Student: The target is a TonB C-terminal domain-containing protein from Burkholderiales: MPSAGPASTAPATDGSTAPAAAAPPARIDLPSASAAYLSNPPPPYPPLSRRLGEQGKVVVRVRIEADGTASAAEVRTSSGFERLDQAALQTVLRWKYVPGKRNGVPEAMWYLIPIQFVLE

The starting nanobody, numbered sequentially rather than by an antibody scheme, is: QVQLQESGGGLVQAGGSLRLSCAASGSDFSGGIMGWYRQAPGKQREFVAISFSGNEFYAGSVKGRFTISRDNAKNTVYLQMNSLEPEDTAVYYCNVETVDDDYWGQGTQVTVSA

Here is the predicted structure of the unmutated complex.
């Protein structure tokens, strides 16, 4: 028999529009790299980049696991210099993180991190 | 729908000050990177300052003269520009970056006369 019973007279079959009003939104706590106890050192300035006067900002997109480690990183916005970009990537992959959480439970999440290379 | 509204640009004499504002709406950007870039005529757009996770980052050319600040409750980022020089003349763009998307304002003109 087709599912043409009373519950199927409307196209909205699973009440997808109602659950958002009935349940509170999930609490999402973003990851963090900045807590002092993590002791995350900045990337070392590549020596050749320093000699060549290369500077810039790298934005890295990092996958932070529930245990606070990074499992993947990619350049979102290049500094314009591959050597600086690679230094940033290698560094953020070594950092420790406060993991993101969903409803208080640690969960893998992506996180953006800007890294600045400036010569004084 | 995300919108960025910039204000505070204008004409100022060298040595003067301006304060730029950029109000973001349509989402909560408290966890994002908010900041300012600028583009002078005939040049590429360049980084000026960003605010992220309670920290501020500056281009070397503006460090000590410009101060970025942020009010997460209002989704607004500010750029206080002091000791302005003619070389600071540019269109200043507000930028918000999130893990999924990158948003830009339309720009506000800053002109510094000698």
């Amino acid at each position: 028999m087709p599912s043409a019973g009373p519950a199927s007279t409307a196209p909205a079959t699973d009440g997808s529009t109602a659950p958002a009003a009935a349940a509170p939104p999930a609490r999402i706590d973003l990851p963090s790299a900045s807590a002092a106890y993590l002791s995350n050192p900045p990337p070392p300035y590549p020596p050749l980049s320093r000699r060549l006067g290369e500077q810039g900002k790298v934005v890295v997109r990092v996958r932070i696991e529930a245990d606070g480690t990074a499992s993947a990183a990619e350049v979102r916005t290049s500094s314009g210099f591959e050597r600086l970009d690679q230094a940033a990537l290698q560094t953020v992959l070594r950092w420790k993180y406060v993991p993101g959480k969903r409803n208080g439970v640690p969960e893998a999440m992506w996180y953006l991190i800007p890294i600045q290379f400036v010569l004084e | 729908q995300v919108q960025l509204q910039e204000s505070g640009g204008g004409l100022v004499q060298a040595g003067g000050s301006l304060r730029l504002s950029c109000a973001a709406s349509g989402s909560d950007f408290s966890g994002g990177i908010m900041g300012w870039y600028r583009q002078a005529p005939g040049k590429q757009r360049e980084f000026v300052a960003i605010s992220f996770s309670g920290n501020e980052f500056y281009a070397g050319s503006v460090k000590g003269r410009f101060t970025i600040s942020r009010d997460n409750a209002k989704n607004t980022v500010y750029l206080q520009m002091n000791s302005l020089e003619p070389e600071d003349t540019a269109v200043y763009y507000c930028n918000v970056e999130t893990v999924d998307d990158d948003y830009w304002g339309q720009g506000t003109q800053v002109t510094v006369s000698a």

What does the site look like?

Tutor: It lies mostly on target strands, with basic K57, R61 and R76, polar T77 and Q116, and nonpolar or aromatic V59, W110, Y111, L112 and P114. L30 sits in a loop. Every structure and binding effect here is computed, not measured.

Student: The first trial is F52Q+S53Q+D100E. In CDR2, F52 packs on target residues Y111 through P114 and S53 grazes S34 and Y111; in CDR3, D100 grazes R61 and R76. What is predicted for binding?

Tutor: Improvement, and a large one, making this the current lead. Q52 hydrogen-bonds to the L112 backbone and Q53 to Y111. Both pack on Y111, Q53 also reaches L30, and E100 only brushes R76. The new hydrogen bonds probably help, though no change is isolated.

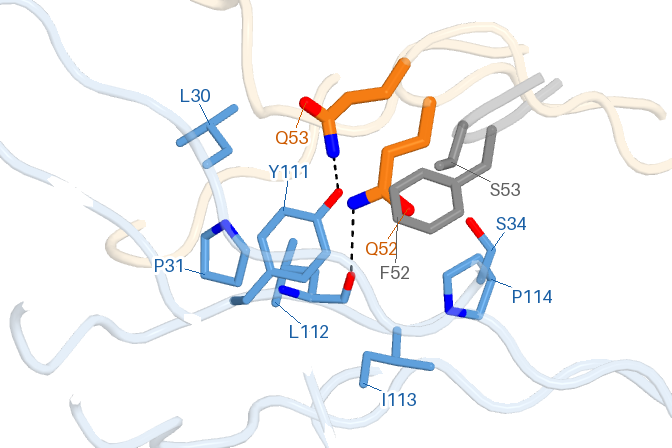
F52Q and S53Q near target Y111, L112 and P114, with old side chains gray, new ones orange and target residues blue. Each close-up shows one of several predicted models, with close polar atoms joined by dashes; some don't hold up in repeat predictions, and the text doesn't count them.

Student: Q52F+Q53E+E97L replaces both glutamines and CDR3's E97, which hydrogen-bonds to target T77. Is it correct that this outperforms the current lead in predicted binding?

Tutor: Incorrect; it falls far short. E53 still bonds to Y111, and L97 packs on V59, R76 and L112. The bonds to T77 and the L112 backbone are gone, and packing apparently cannot replace them.

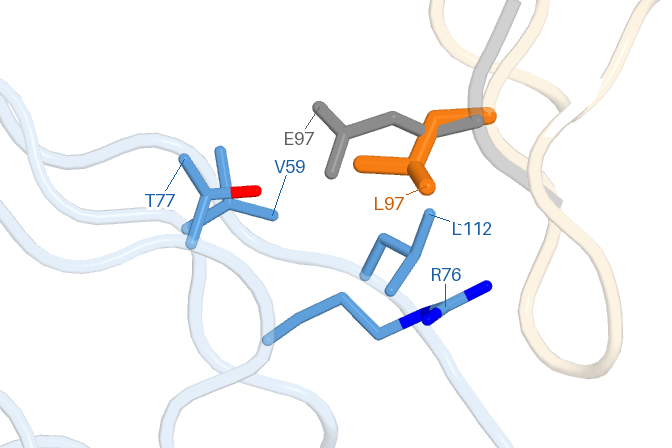
E97L beside target V59, R76, T77 and L112.

Student: The backbone of CDR3's T98 bonds to target R76. True or false: T98V is expected to favor binding.

Tutor: False; it is strongly disfavored, and no reliable pose emerges. Valine swaps a hydroxyl for a methyl, which a backbone contact doesn't readily explain.

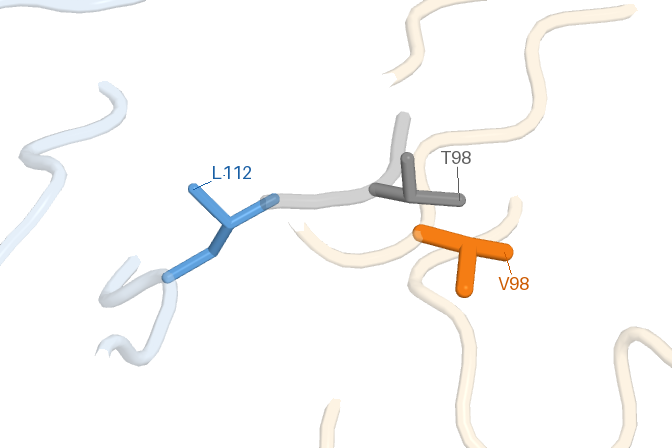
T98V laid onto the earlier pose, near target L112.

Student: E97Q alters the residue bonded to target T77. A verdict on the predicted effect?

Tutor: Improvement, so it is carried forward. Q97 keeps that bond, while binder E100 and D102 gain salt bridges to R61 and R76, although Q53 loses its packing. Removing one charge may let neighboring acids pair better with the arginines.

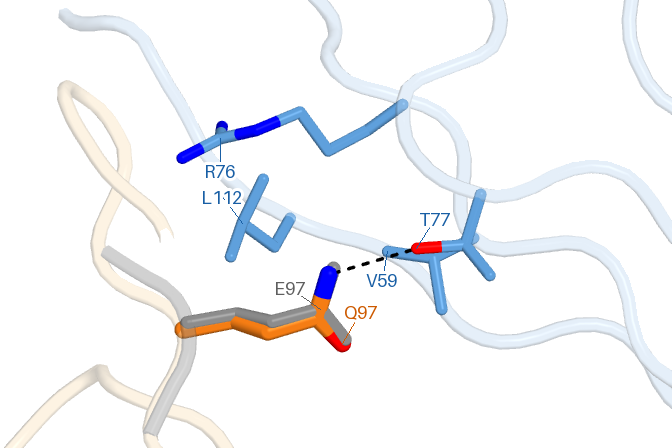
E97Q among target V59, R76, T77 and L112.

Student: Is T98I, again at the backbone contact with target R76, predicted to outperform the current lead?

Tutor: No, it is on par and isn't kept. The pose shifts: I98 grazes target I28, binder I33 moves from V59 and P114 to L30 and Y111, and framework Y37 switches from K57 to R76. Why isoleucine is tolerated and valine isn't remains unclear.

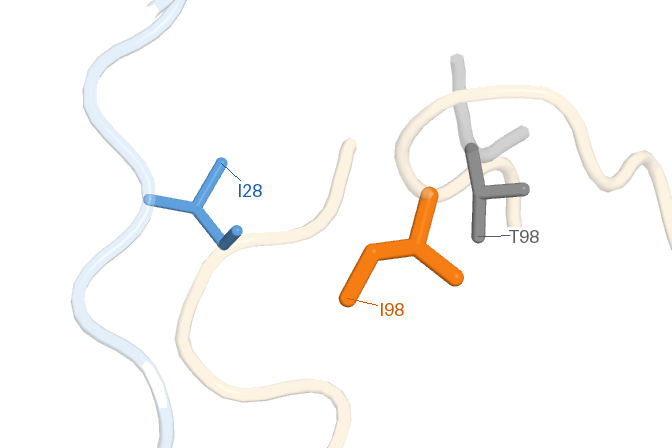
T98I near target I28, with the old binder laid onto the new pose.

Student: Q53 hydrogen-bonds to target Y111. True or false: Q53G favors modelled binding.

Tutor: False; it is far worse. Glycine makes no steady contact, and the binder's D102 loses its bridge to R76. The glutamine's bond probably helps anchor CDR2.

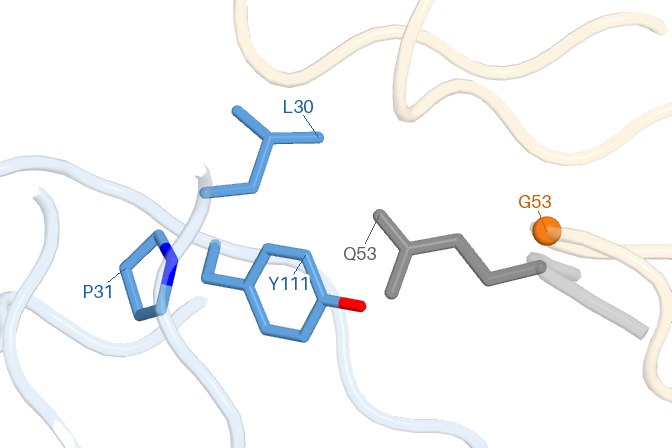
Q53G near target L30, P31 and Y111.

Student: Q53M+T98W changes residues bonded to target Y111 and R76. Your prediction?

Tutor: Decline, a steep one, without a trustworthy pose. Methionine lacks the amide and tryptophan is bulky, so either could be responsible.

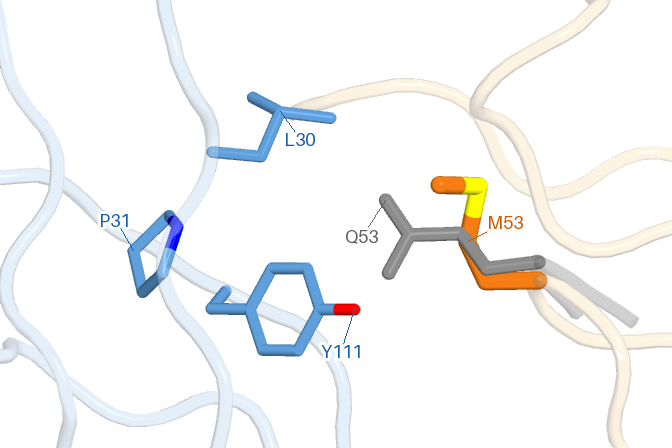
Q53M laid onto the earlier pose, near target L30, P31 and Y111.

Student: Next is I33L+T98V+E100Q. CDR1's I33 packs on target V59, L112 and P114, T98 bonds to R76, and E100 pairs with R61. Does it beat the current lead in the model?

Tutor: No, it does far worse and finds no dependable pose. T98V did that alone, so we learn little about the other changes.

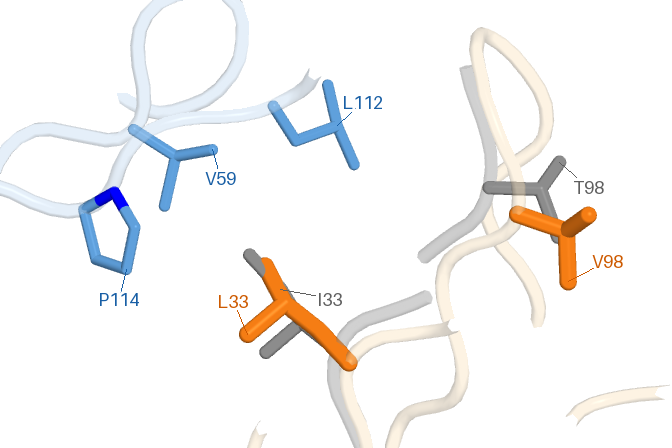
I33L and T98V laid onto the earlier pose, near target V59, L112 and P114.

Student: CDR1's G31 brushes target L30 and Y111; in CDR2, I50 packs on K57 and P114, and F57 on P114. True or false: G31L+I50T+F57Y should favor predicted binding.

Tutor: False; it disfavors it. L31 packs on L30 and Y57 keeps P114, but T50 hardly reaches K57. The I33–P114, Y37–K57 and D102–R76 binder–target contacts also vanish. Polar threonine may loosen the packing, but it isn't tested alone.

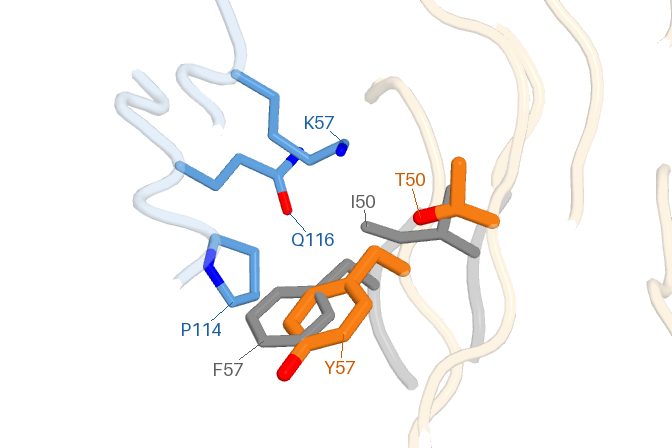
F57Y and I50T beside target K57, P114 and Q116.

Student: Now Y58H+V99M+D101E. All three make backbone bonds to the target: CDR2's Y58 with Q116, CDR3's V99 with R61 and R76, and D101 with R76. V99 also packs on W110, Y111 and L112. The predicted result?

Tutor: Decline, a large one, with the pose uncertain. Methionine may not fit valine's niche, though any of the three could be at fault.

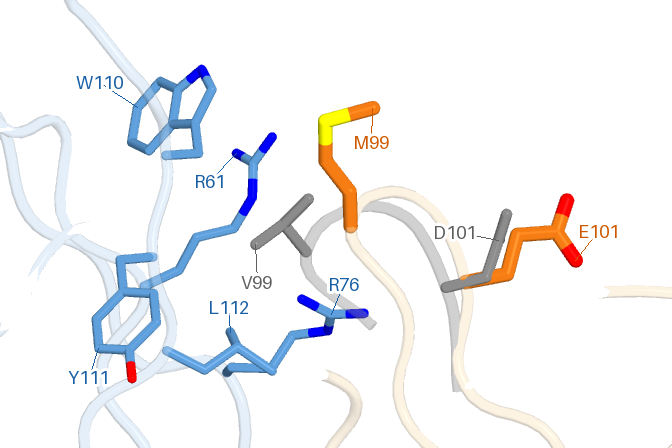
V99M and D101E laid onto the earlier pose, near target R61, R76, W110, Y111 and L112.

Student: Q52 bonds to the target's L112 backbone and Q97 to T77. Is Q52V+Q97L expected to outperform the current lead?

Tutor: No, it underperforms badly. In a different pose, V52 packs on Y111 and L97 on W110, Y111 and L112. Neither side chain can hydrogen-bond, which may be why the original arrangement is lost.

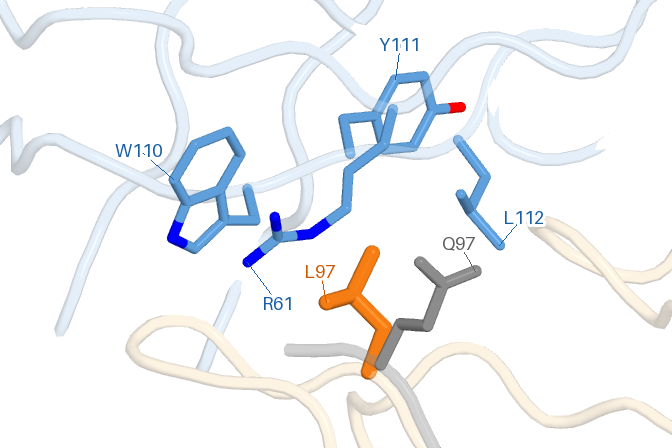
Q97L near target R61, W110, Y111 and L112, with the old binder laid onto the new pose.

Student: CDR3's D102 forms a salt bridge with target R76. True or false: D102Q favors computed binding.

Tutor: False; it is heavily disfavored. Q102 merely grazes R76 and T77. Binder Q53 regains packing on Y111, but Y37 loses K57 and V99 loses L112. The negative charge seems important.

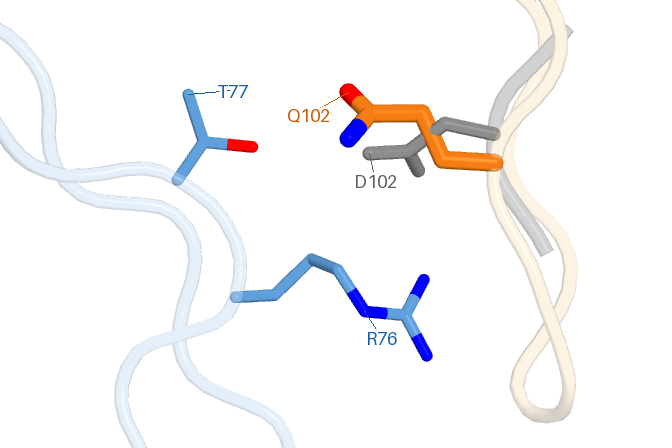
D102Q beside target R76 and T77.

Student: I50 packs on target K57 and P114, while CDR2's N55 has no steady contact. Which word describes the prediction for I50V+N55R?

Tutor: Improvement; this becomes the current lead. V50 keeps only K57, R55 makes no steady contact, and Q53 packs on Y111 again. The contacts don't reveal which change helps.

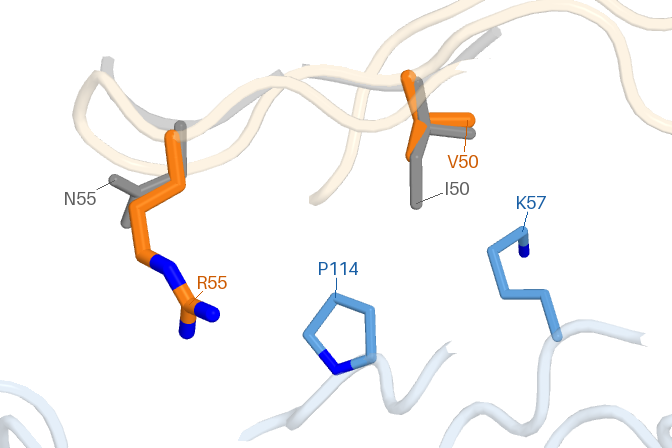
I50V and N55R, with target K57 and P114.

Student: Q53 now both bonds to and packs on target Y111. Is it correct that Q53Y does better in the model?

Tutor: Incorrect; it does much worse. Tyrosine holds no steady contact. As with glycine, the lost bond to Y111 is the likely cost, and bulk doesn't compensate.

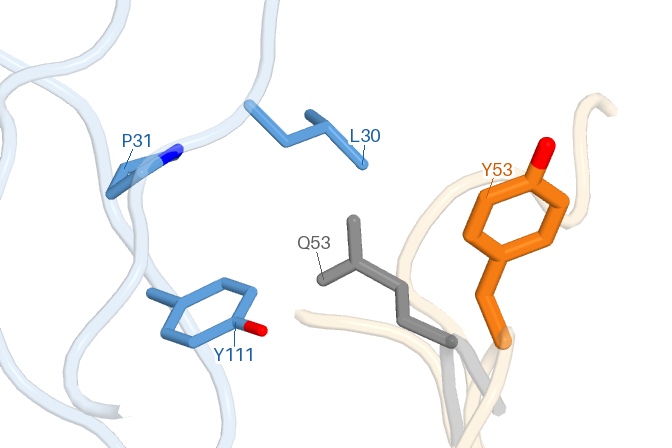
Q53Y near target L30, P31 and Y111.

Student: True or false: D102S, at the salt bridge to target R76, is predicted to favor binding.

Tutor: False; it is far worse. Serine only skims R76, and the Q53–Y111 packing, V99–L112 packing and E100–R61 bridge disappear. Both neutral replacements suggest that the charge steadies the wider interface.

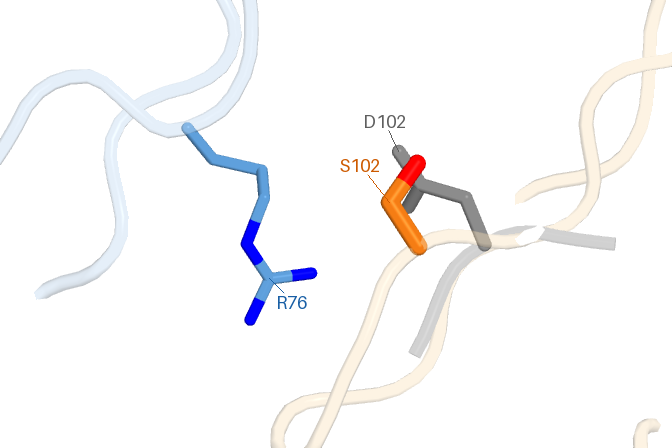
D102S beside target R76.

Student: CDR1's G32 has no steady target contact. A verdict on G32A's predicted effect?

Tutor: Improvement, and it is kept. A32 has no steady contact either, and binder E100 loses its bridge to R61, so contacts don't explain the gain. Alanine may stiffen the loop.

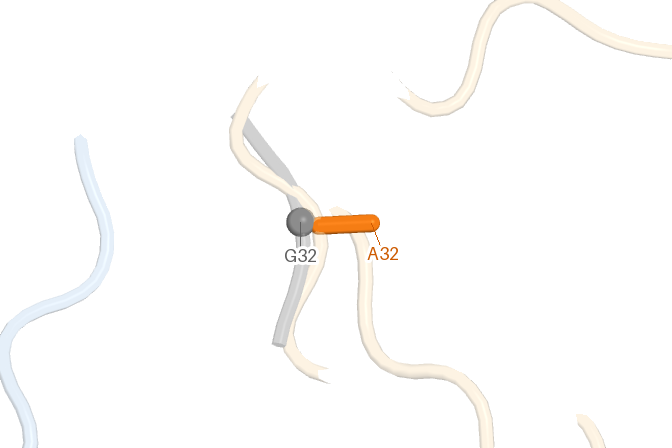
G32A, with no target residue close enough to draw.

Student: Which design comes out best?

Tutor: The one carrying G32A+I50V+F52Q+S53Q+N55R+E97Q+D100E, with a confidently modelled interface and far better predicted binding than the start: QVQLQESGGGLVQAGGSLRLSCAASGSDFSGAIMGWYRQAPGKQREFVAVSQQGREFYAGSVKGRFTISRDNAKNTVYLQMNSLEPEDTAVYYCNVQTVEDDYWGQGTQVTVSA

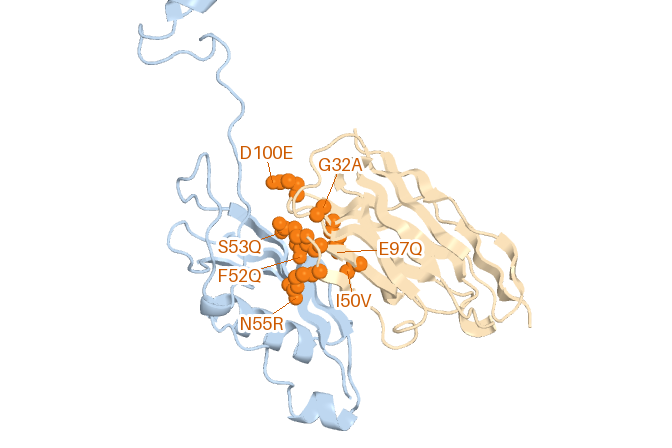
The final complex, with the target pale blue, the binder pale orange and side chains that differ from the start as orange spheres.

Student: What does this target want from a binder?

Tutor: The predictions favor glutamines at binder positions 52, 53 and 97, bonding to the target's L112 backbone, Y111 and T77, and an acid at 102 facing R76. The bridge from 100 to R61 appears dispensable.

Around these, the best design packs nonpolar I33, F57 and V99 on the V59 and W110–P114 surface, and holds target K57 with Y37, F47 and V50. Binder Y58, T98 and V99 add backbone bonds. Alanine is favored over glycine at 32.

The predictions argue against neutralizing D102, putting glycine or tyrosine at 53, or valine at 98. Trading the glutamines at 52 and 97 for hydrophobic residues also looks costly, though that is seen only in combined changes.